The target is Trafficking protein particle complex subunit.

Target sequence: MAVCAAIIGKDNSPKYFTCLNPYDELNLQYKVLSSLDVVEEKLNSGTKSGSDIRELYLGMLYSLETHKIYGYVTNTKIKFVIIVDSTNIAIRDNEIRSMFRKLHSIYADYVCNPFHIPGDQITSKSFDERVKNIMTGNA

Starting minibinder: SDAGLSPAERRQRRRQRLARRKLLFFRQIMRNYRKKKEDASEPPDPADLAFFAEAHAKVVRELEAAQ

Every structure and every effect on binding described here is a computer prediction, and none has been measured.

The first mutant puts histidine in place of Phe51, which sits on the binder's second helix and rests against the target's Leu26, Asn27 and Tyr30. Predicted binding is far weaker than for the starting sequence, which remains the working design. The mutant cannot be placed reliably on the target, so we can only infer that a smaller, more polar ring suits this largely hydrophobic patch poorly.

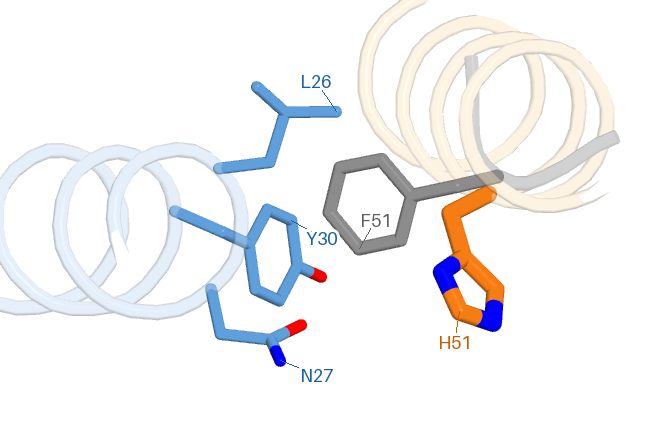
Histidine (orange) in place of binder Phe51 (gray), with the target's Leu26, Asn27 and Tyr30 in blue. In every panel, a dashed line is a polar contact in that particular model; only those that persist from model to model count as bonds in the text.

Next, glutamine in place of Phe51 comes with methionine in place of Lys58, a residue that only grazes the target's Tyr30. The pair weakens predicted binding greatly and leaves no trustworthy model of the complex. Losing the ring is the likelier cause, though the two mutations are not separated.

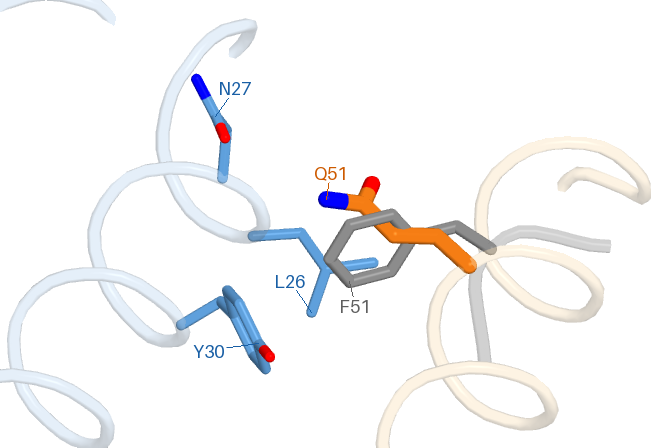
Glutamine in place of binder Phe51, beside target Leu26, Asn27 and Tyr30.

On the first helix, a mutant carries glutamate in place of Arg14 and lysine in place of Ile29. The arginine touches the target's Asn44, and the isoleucine its Gln29. Binding is predicted to be much weaker, with no well-defined arrangement of the chains. Either reversing one charge or partly burying another could be responsible.

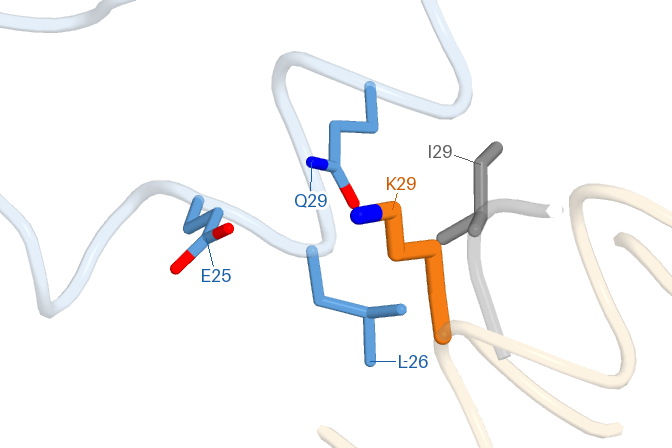
Lysine in place of binder Ile29, with target Glu25, Leu26 and Gln29.

Leucine in place of Phe51 exchanges the ring on the target's Leu26, Asn27 and Tyr30 for a branched aliphatic group. Predicted binding comes out far weaker. Leucine still meets Leu26 and Asn27 but misses Tyr30, which suggests that hydrophobicity is not enough without the ring's reach and shape. Elsewhere, binder Asn32 gains a hydrogen bond to target Gln121, and binder Arg21 stops leaning on target Asp11.

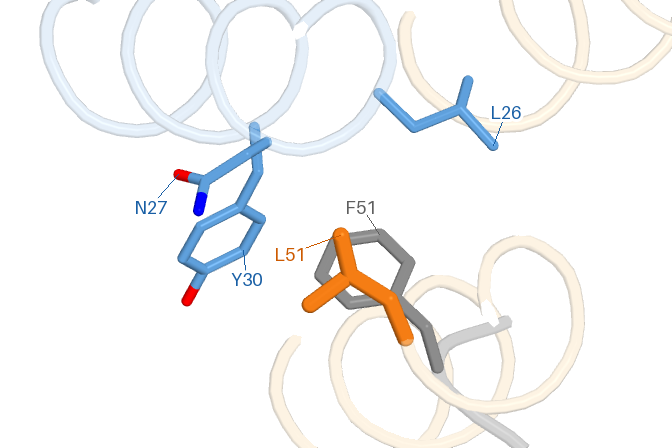
Leucine in place of binder Phe51, facing target Leu26, Asn27 and Tyr30.

Asparagine in place of Phe51 offers the same patch a short amide. This mutant is predicted to bind much more weakly. Its position on the target is uncertain, but asparagine presumably lacks both the size and the nonpolar surface to stand in for the ring.

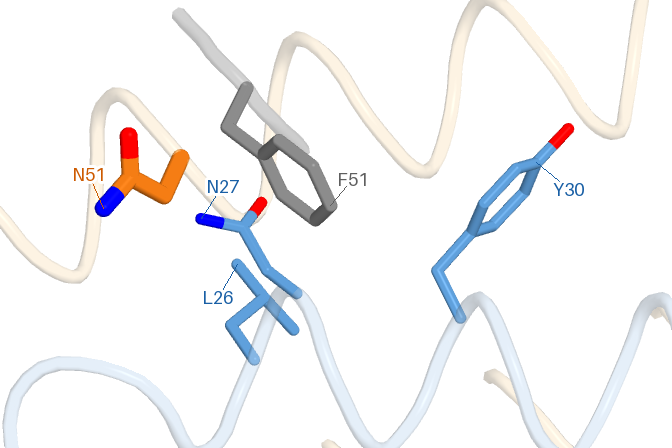
Asparagine in place of binder Phe51, near target Leu26, Asn27 and Tyr30.

The next mutation is aspartate in place of Tyr33, a first-helix residue lying against the target's Leu26. Predicted binding is weaker. Aspartate still touches Leu26, while binder Phe25 loses contact with target Ser13. A carboxylate is probably a poorer neighbour for leucine than an aromatic ring is.

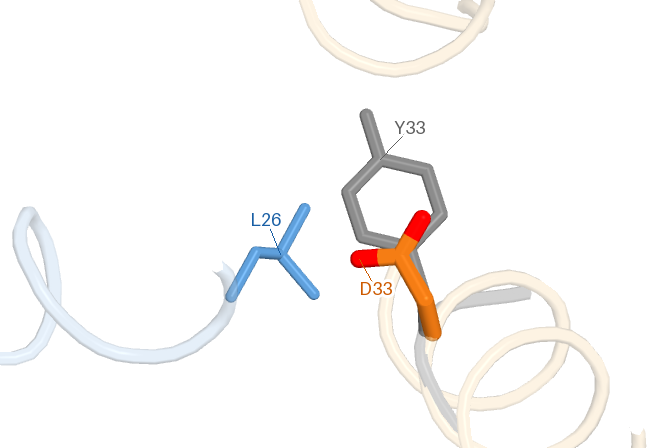
Aspartate in place of binder Tyr33, next to target Leu26.

Glutamate in place of Lys22 changes a side chain that runs along the target's Leu33 and forms a salt bridge with its Asp37. The result is far weaker predicted binding, and no dependable complex emerges. The likely reason is electrostatic, since an attractive pair becomes two neighbouring negative charges.

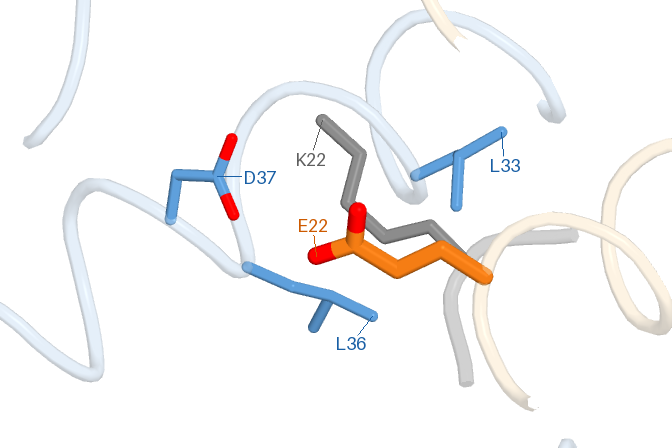
Glutamate in place of binder Lys22, with target Leu33, Leu36 and Asp37.

Glycine in place of Arg14 is combined with tryptophan in place of Lys22, changing the residue on the target's Asn44 and the one on its Leu33 and Asp37. Predicted binding weakens sharply, and the binder's placement is unresolved. Tryptophan cannot make the salt bridge and may crowd the target helix, while glycine may loosen the binder's own helix. Their shares of the loss are unknown.

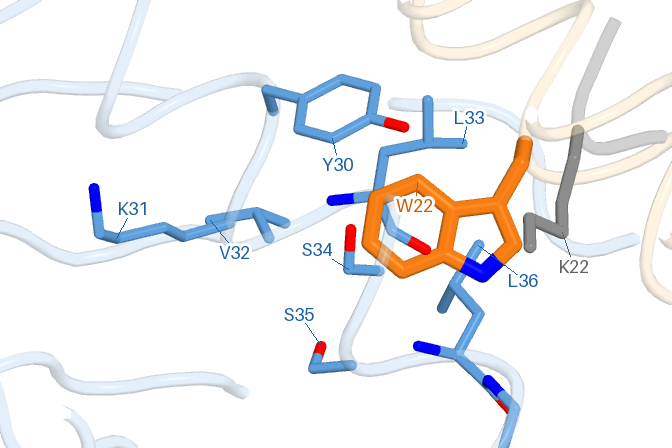
Tryptophan in place of binder Lys22, laid onto the working design's pose beside target residues Tyr30 through Asp37.

Methionine in place of Phe26 puts a flexible chain where a ring touches the target's Leu33. Predicted binding is stronger, and this mutant becomes the working design. Methionine touches the same leucine, so the contacts alone do not explain the gain; it may simply fit that surface more easily.

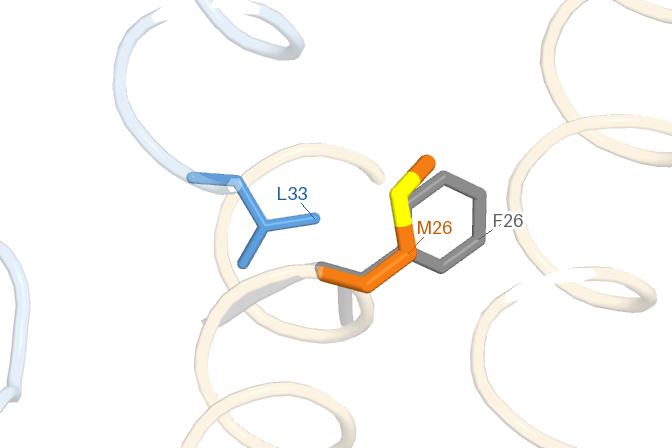
Methionine in place of binder Phe26, against target Leu33.

On that background come leucine in place of Ile29 and phenylalanine in place of Leu63. Ile29 meets the target's Gln29, whereas Leu63 has no consistent contact with the target. Together they make predicted binding far stronger, and both join Met26 in the working design. Leu29 reaches target Pro14 as well as Gln29, Phe63 finds no lasting partner on the target, and binder Tyr33 leaves target Leu26. Leucine's different branching and greater helix propensity may help, or Phe63 may stabilize the binder itself, but neither mutation can be credited alone.

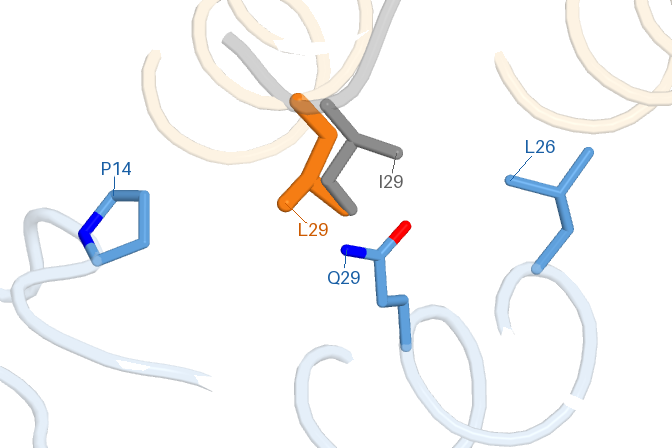
Leucine in place of binder Ile29, among target Pro14, Leu26 and Gln29.

Leucine in place of Gln28 makes the side chain lying on the target's Pro14 nonpolar. Relative to the new working design, predicted binding is much weaker. The Pro14 contact survives, but binder Phe25 loses target Ile8 and Ser13, and the working design's hydrogen bond from Asn32 to target Gln121 disappears. Binder Arg21 gains a hydrogen bond to the backbone of target Asp11, and binder Tyr33 returns to target Leu26. These scattered changes suggest that the helix settles into a less favorable position.

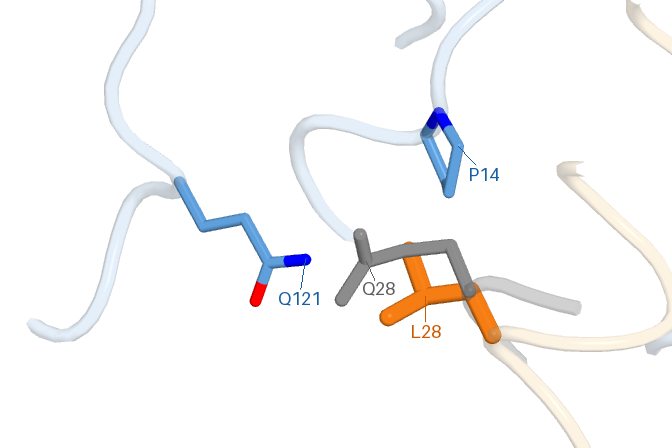
Leucine in place of binder Gln28, with target Pro14 and Gln121.

Glycine in place of Phe51 removes the side chain facing the target's Leu26, Asn27 and Tyr30. The prediction is for far weaker binding. Glycine makes no persistent contact, and binder Arg21 slips off target Asp11. An uncovered patch and a more flexible helix probably both contribute.

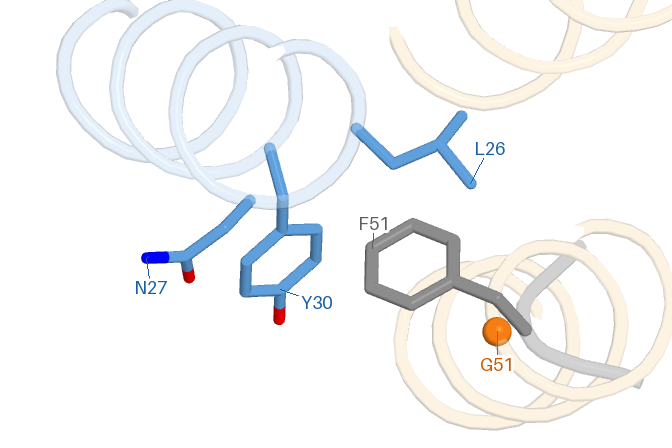
Glycine in place of binder Phe51, opposite target Leu26, Asn27 and Tyr30.

Another mutant has glutamine in place of Phe25 and tyrosine in place of Lys36. Phe25 nestles among the target's Ile8, Ser13, Pro14, Leu33 and Leu36, and Lys36 forms a salt bridge with target Glu25. Predicted binding is greatly weakened, with no credible bound structure to inspect. An amide in a mostly hydrophobic pocket is a plausible cause, but the missing charge pair may also count.

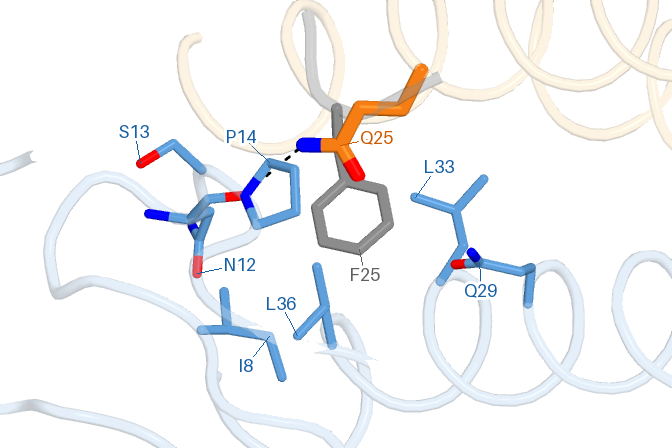
Glutamine in place of binder Phe25, with target Ile8, Asn12, Ser13, Pro14, Gln29, Leu33 and Leu36.

Aspartate in place of Phe51 and methionine in place of Phe52 alter adjacent rings that share the target's Leu26, with Phe51 also covering Asn27 and Tyr30. Here predicted binding is much weaker. Asp51 merely brushes Tyr30, while Met52 keeps Leu26 and adds a backbone hydrogen bond to Tyr30. Binder Phe25 loses target Ser13, and binder Asn32 its bond to target Gln121. The single mutants at position 51 point toward the aspartate, although the methionine's effect is not isolated.

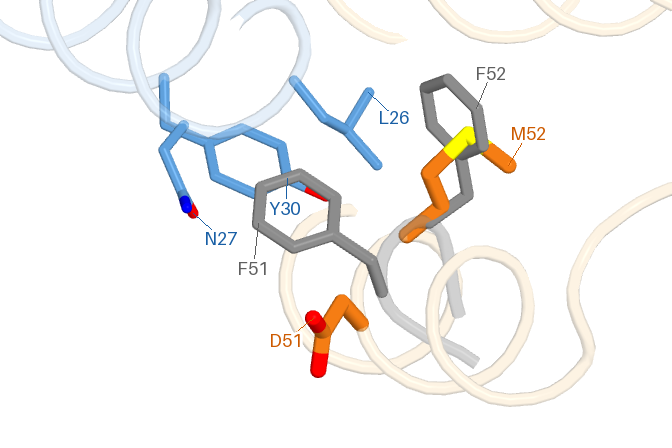
Aspartate and methionine in place of binder Phe51 and Phe52, with target Leu26, Asn27 and Tyr30.

Methionine in place of Phe25, the ring in the pocket, is paired with lysine in place of Glu54, which has no regular target partner. Binding is predicted to weaken substantially. Methionine holds the target's Leu33 and Leu36 but misses Ile8, Ser13 and Pro14, and Lys54 remains unengaged. Binder Met26 and Gln28 lose target Leu33 and Pro14 respectively, binder Arg21 trades target Asp11 for Ser13, and binder Leu18 picks up target Asn12. Spanning the pocket seems to take the ring's breadth, though the charge reversal could contribute too.

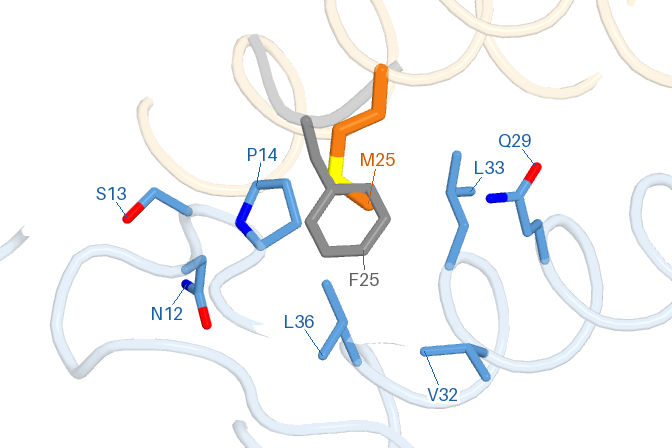
Methionine in place of binder Phe25, with target residues including Ser13, Pro14, Leu33 and Leu36.

Glutamate in place of Arg21 reverses the charge of a residue resting on Asp11 and Asn12 in a target loop. Predicted binding strengthens, and the mutation enters the working design. Glu21 lies against Asn12 and hydrogen bonds to it, while binder Arg17 gains a salt bridge with target Glu40. These polar links probably account for the gain, even though the nearby Asp11 would seem, on charge alone, to prefer arginine.

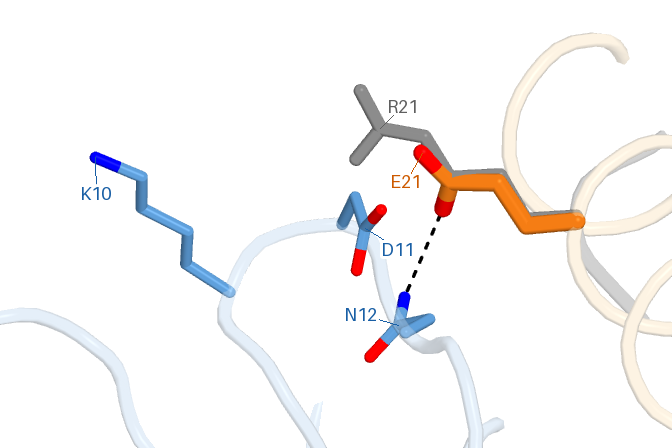
Glutamate in place of binder Arg21, beside target Lys10, Asp11 and Asn12.

Methionine in place of Leu18 lengthens a side chain set against the target's Leu36, Asp37 and Glu40. Predicted binding is essentially unchanged, so the working design keeps leucine. Methionine retains Leu36 and Glu40 but not Asp37, and binder Val59 now touches target Leu33, changes that may roughly cancel.

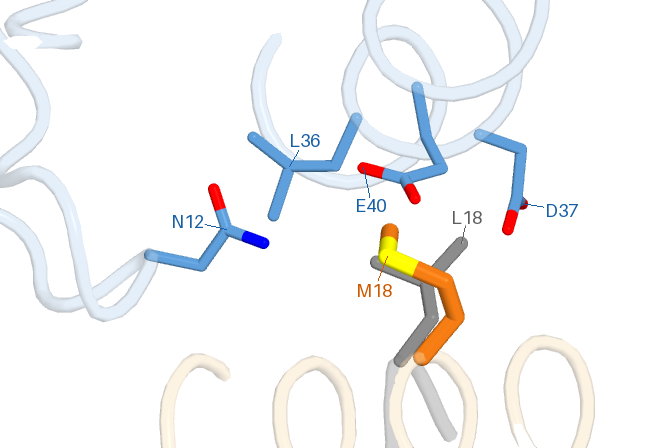
Methionine in place of binder Leu18, with target Asn12, Leu36, Asp37 and Glu40.

Isoleucine in place of Lys22 sets a branched hydrocarbon where lysine contacts the target's Leu33 and pairs with its Asp37. Predicted binding becomes far weaker, and the complex cannot be modelled with confidence. Every replacement tried here removes the positive charge, which suggests that the salt bridge matters and that nonpolar contact cannot substitute for it.

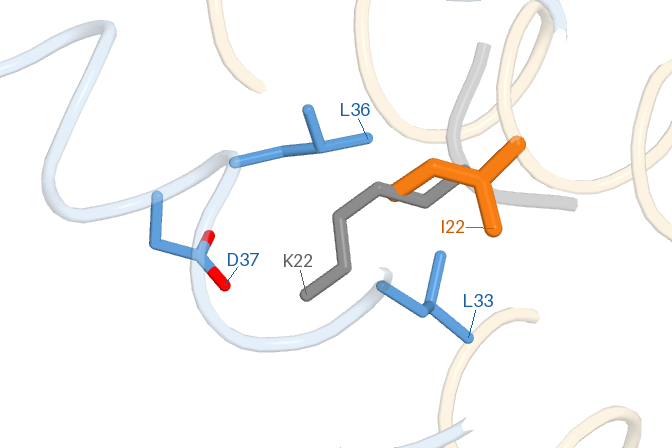
Isoleucine in place of binder Lys22, laid onto the working design's pose near target Leu33, Leu36 and Asp37.

The best design of the series carries Glu21, Met26, Leu29 and Phe63. Its interface is modelled with confidence, and its predicted binding is far stronger than that of the starting design.

Final sequence: SDAGLSPAERRQRRRQRLAREKLLFMRQLMRNYRKKKEDASEPPDPADLAFFAEAHAKVVREFEAAQ

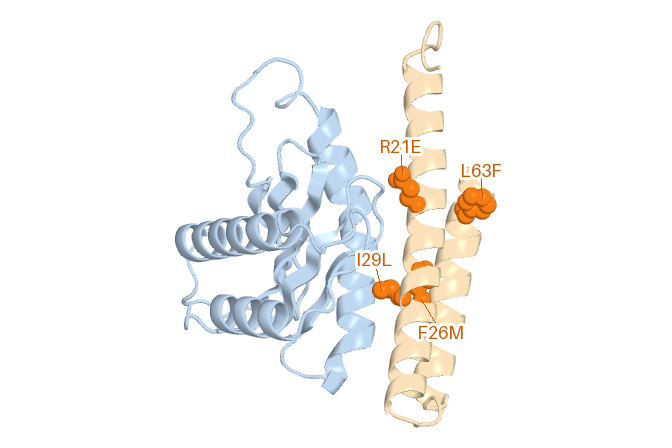
The final complex, with the target pale blue, the binder pale orange and the side chains that differ from the start as orange spheres.

For this target, the predictions favor a binder built around two aromatic anchors and a charge pair. Phe25 spans the pocket between the target's Ile8, Ser13 and Pro14 and its helical Leu33 and Leu36. Phe51 covers target Leu26, Asn27 and Tyr30, and Lys22 supplies a positive charge opposite target Asp37.

Around these, the favored binder has leucine or methionine at 18, methionine at 26, glutamine at 28, and glutamate at 21 to hydrogen bond with target Asn12. Leucine at 29 and phenylalanine at 63 are supported only as a pair. Binder Arg17, Asn32 and Lys36 add polar links to target Glu40, Gln121 and Glu25 respectively, though none is tested alone. The predictions argue against smaller or more polar side chains at the aromatic anchors, most clearly at 51, and against losing the positive charge at 22, putting leucine at 28 or putting aspartate at 33.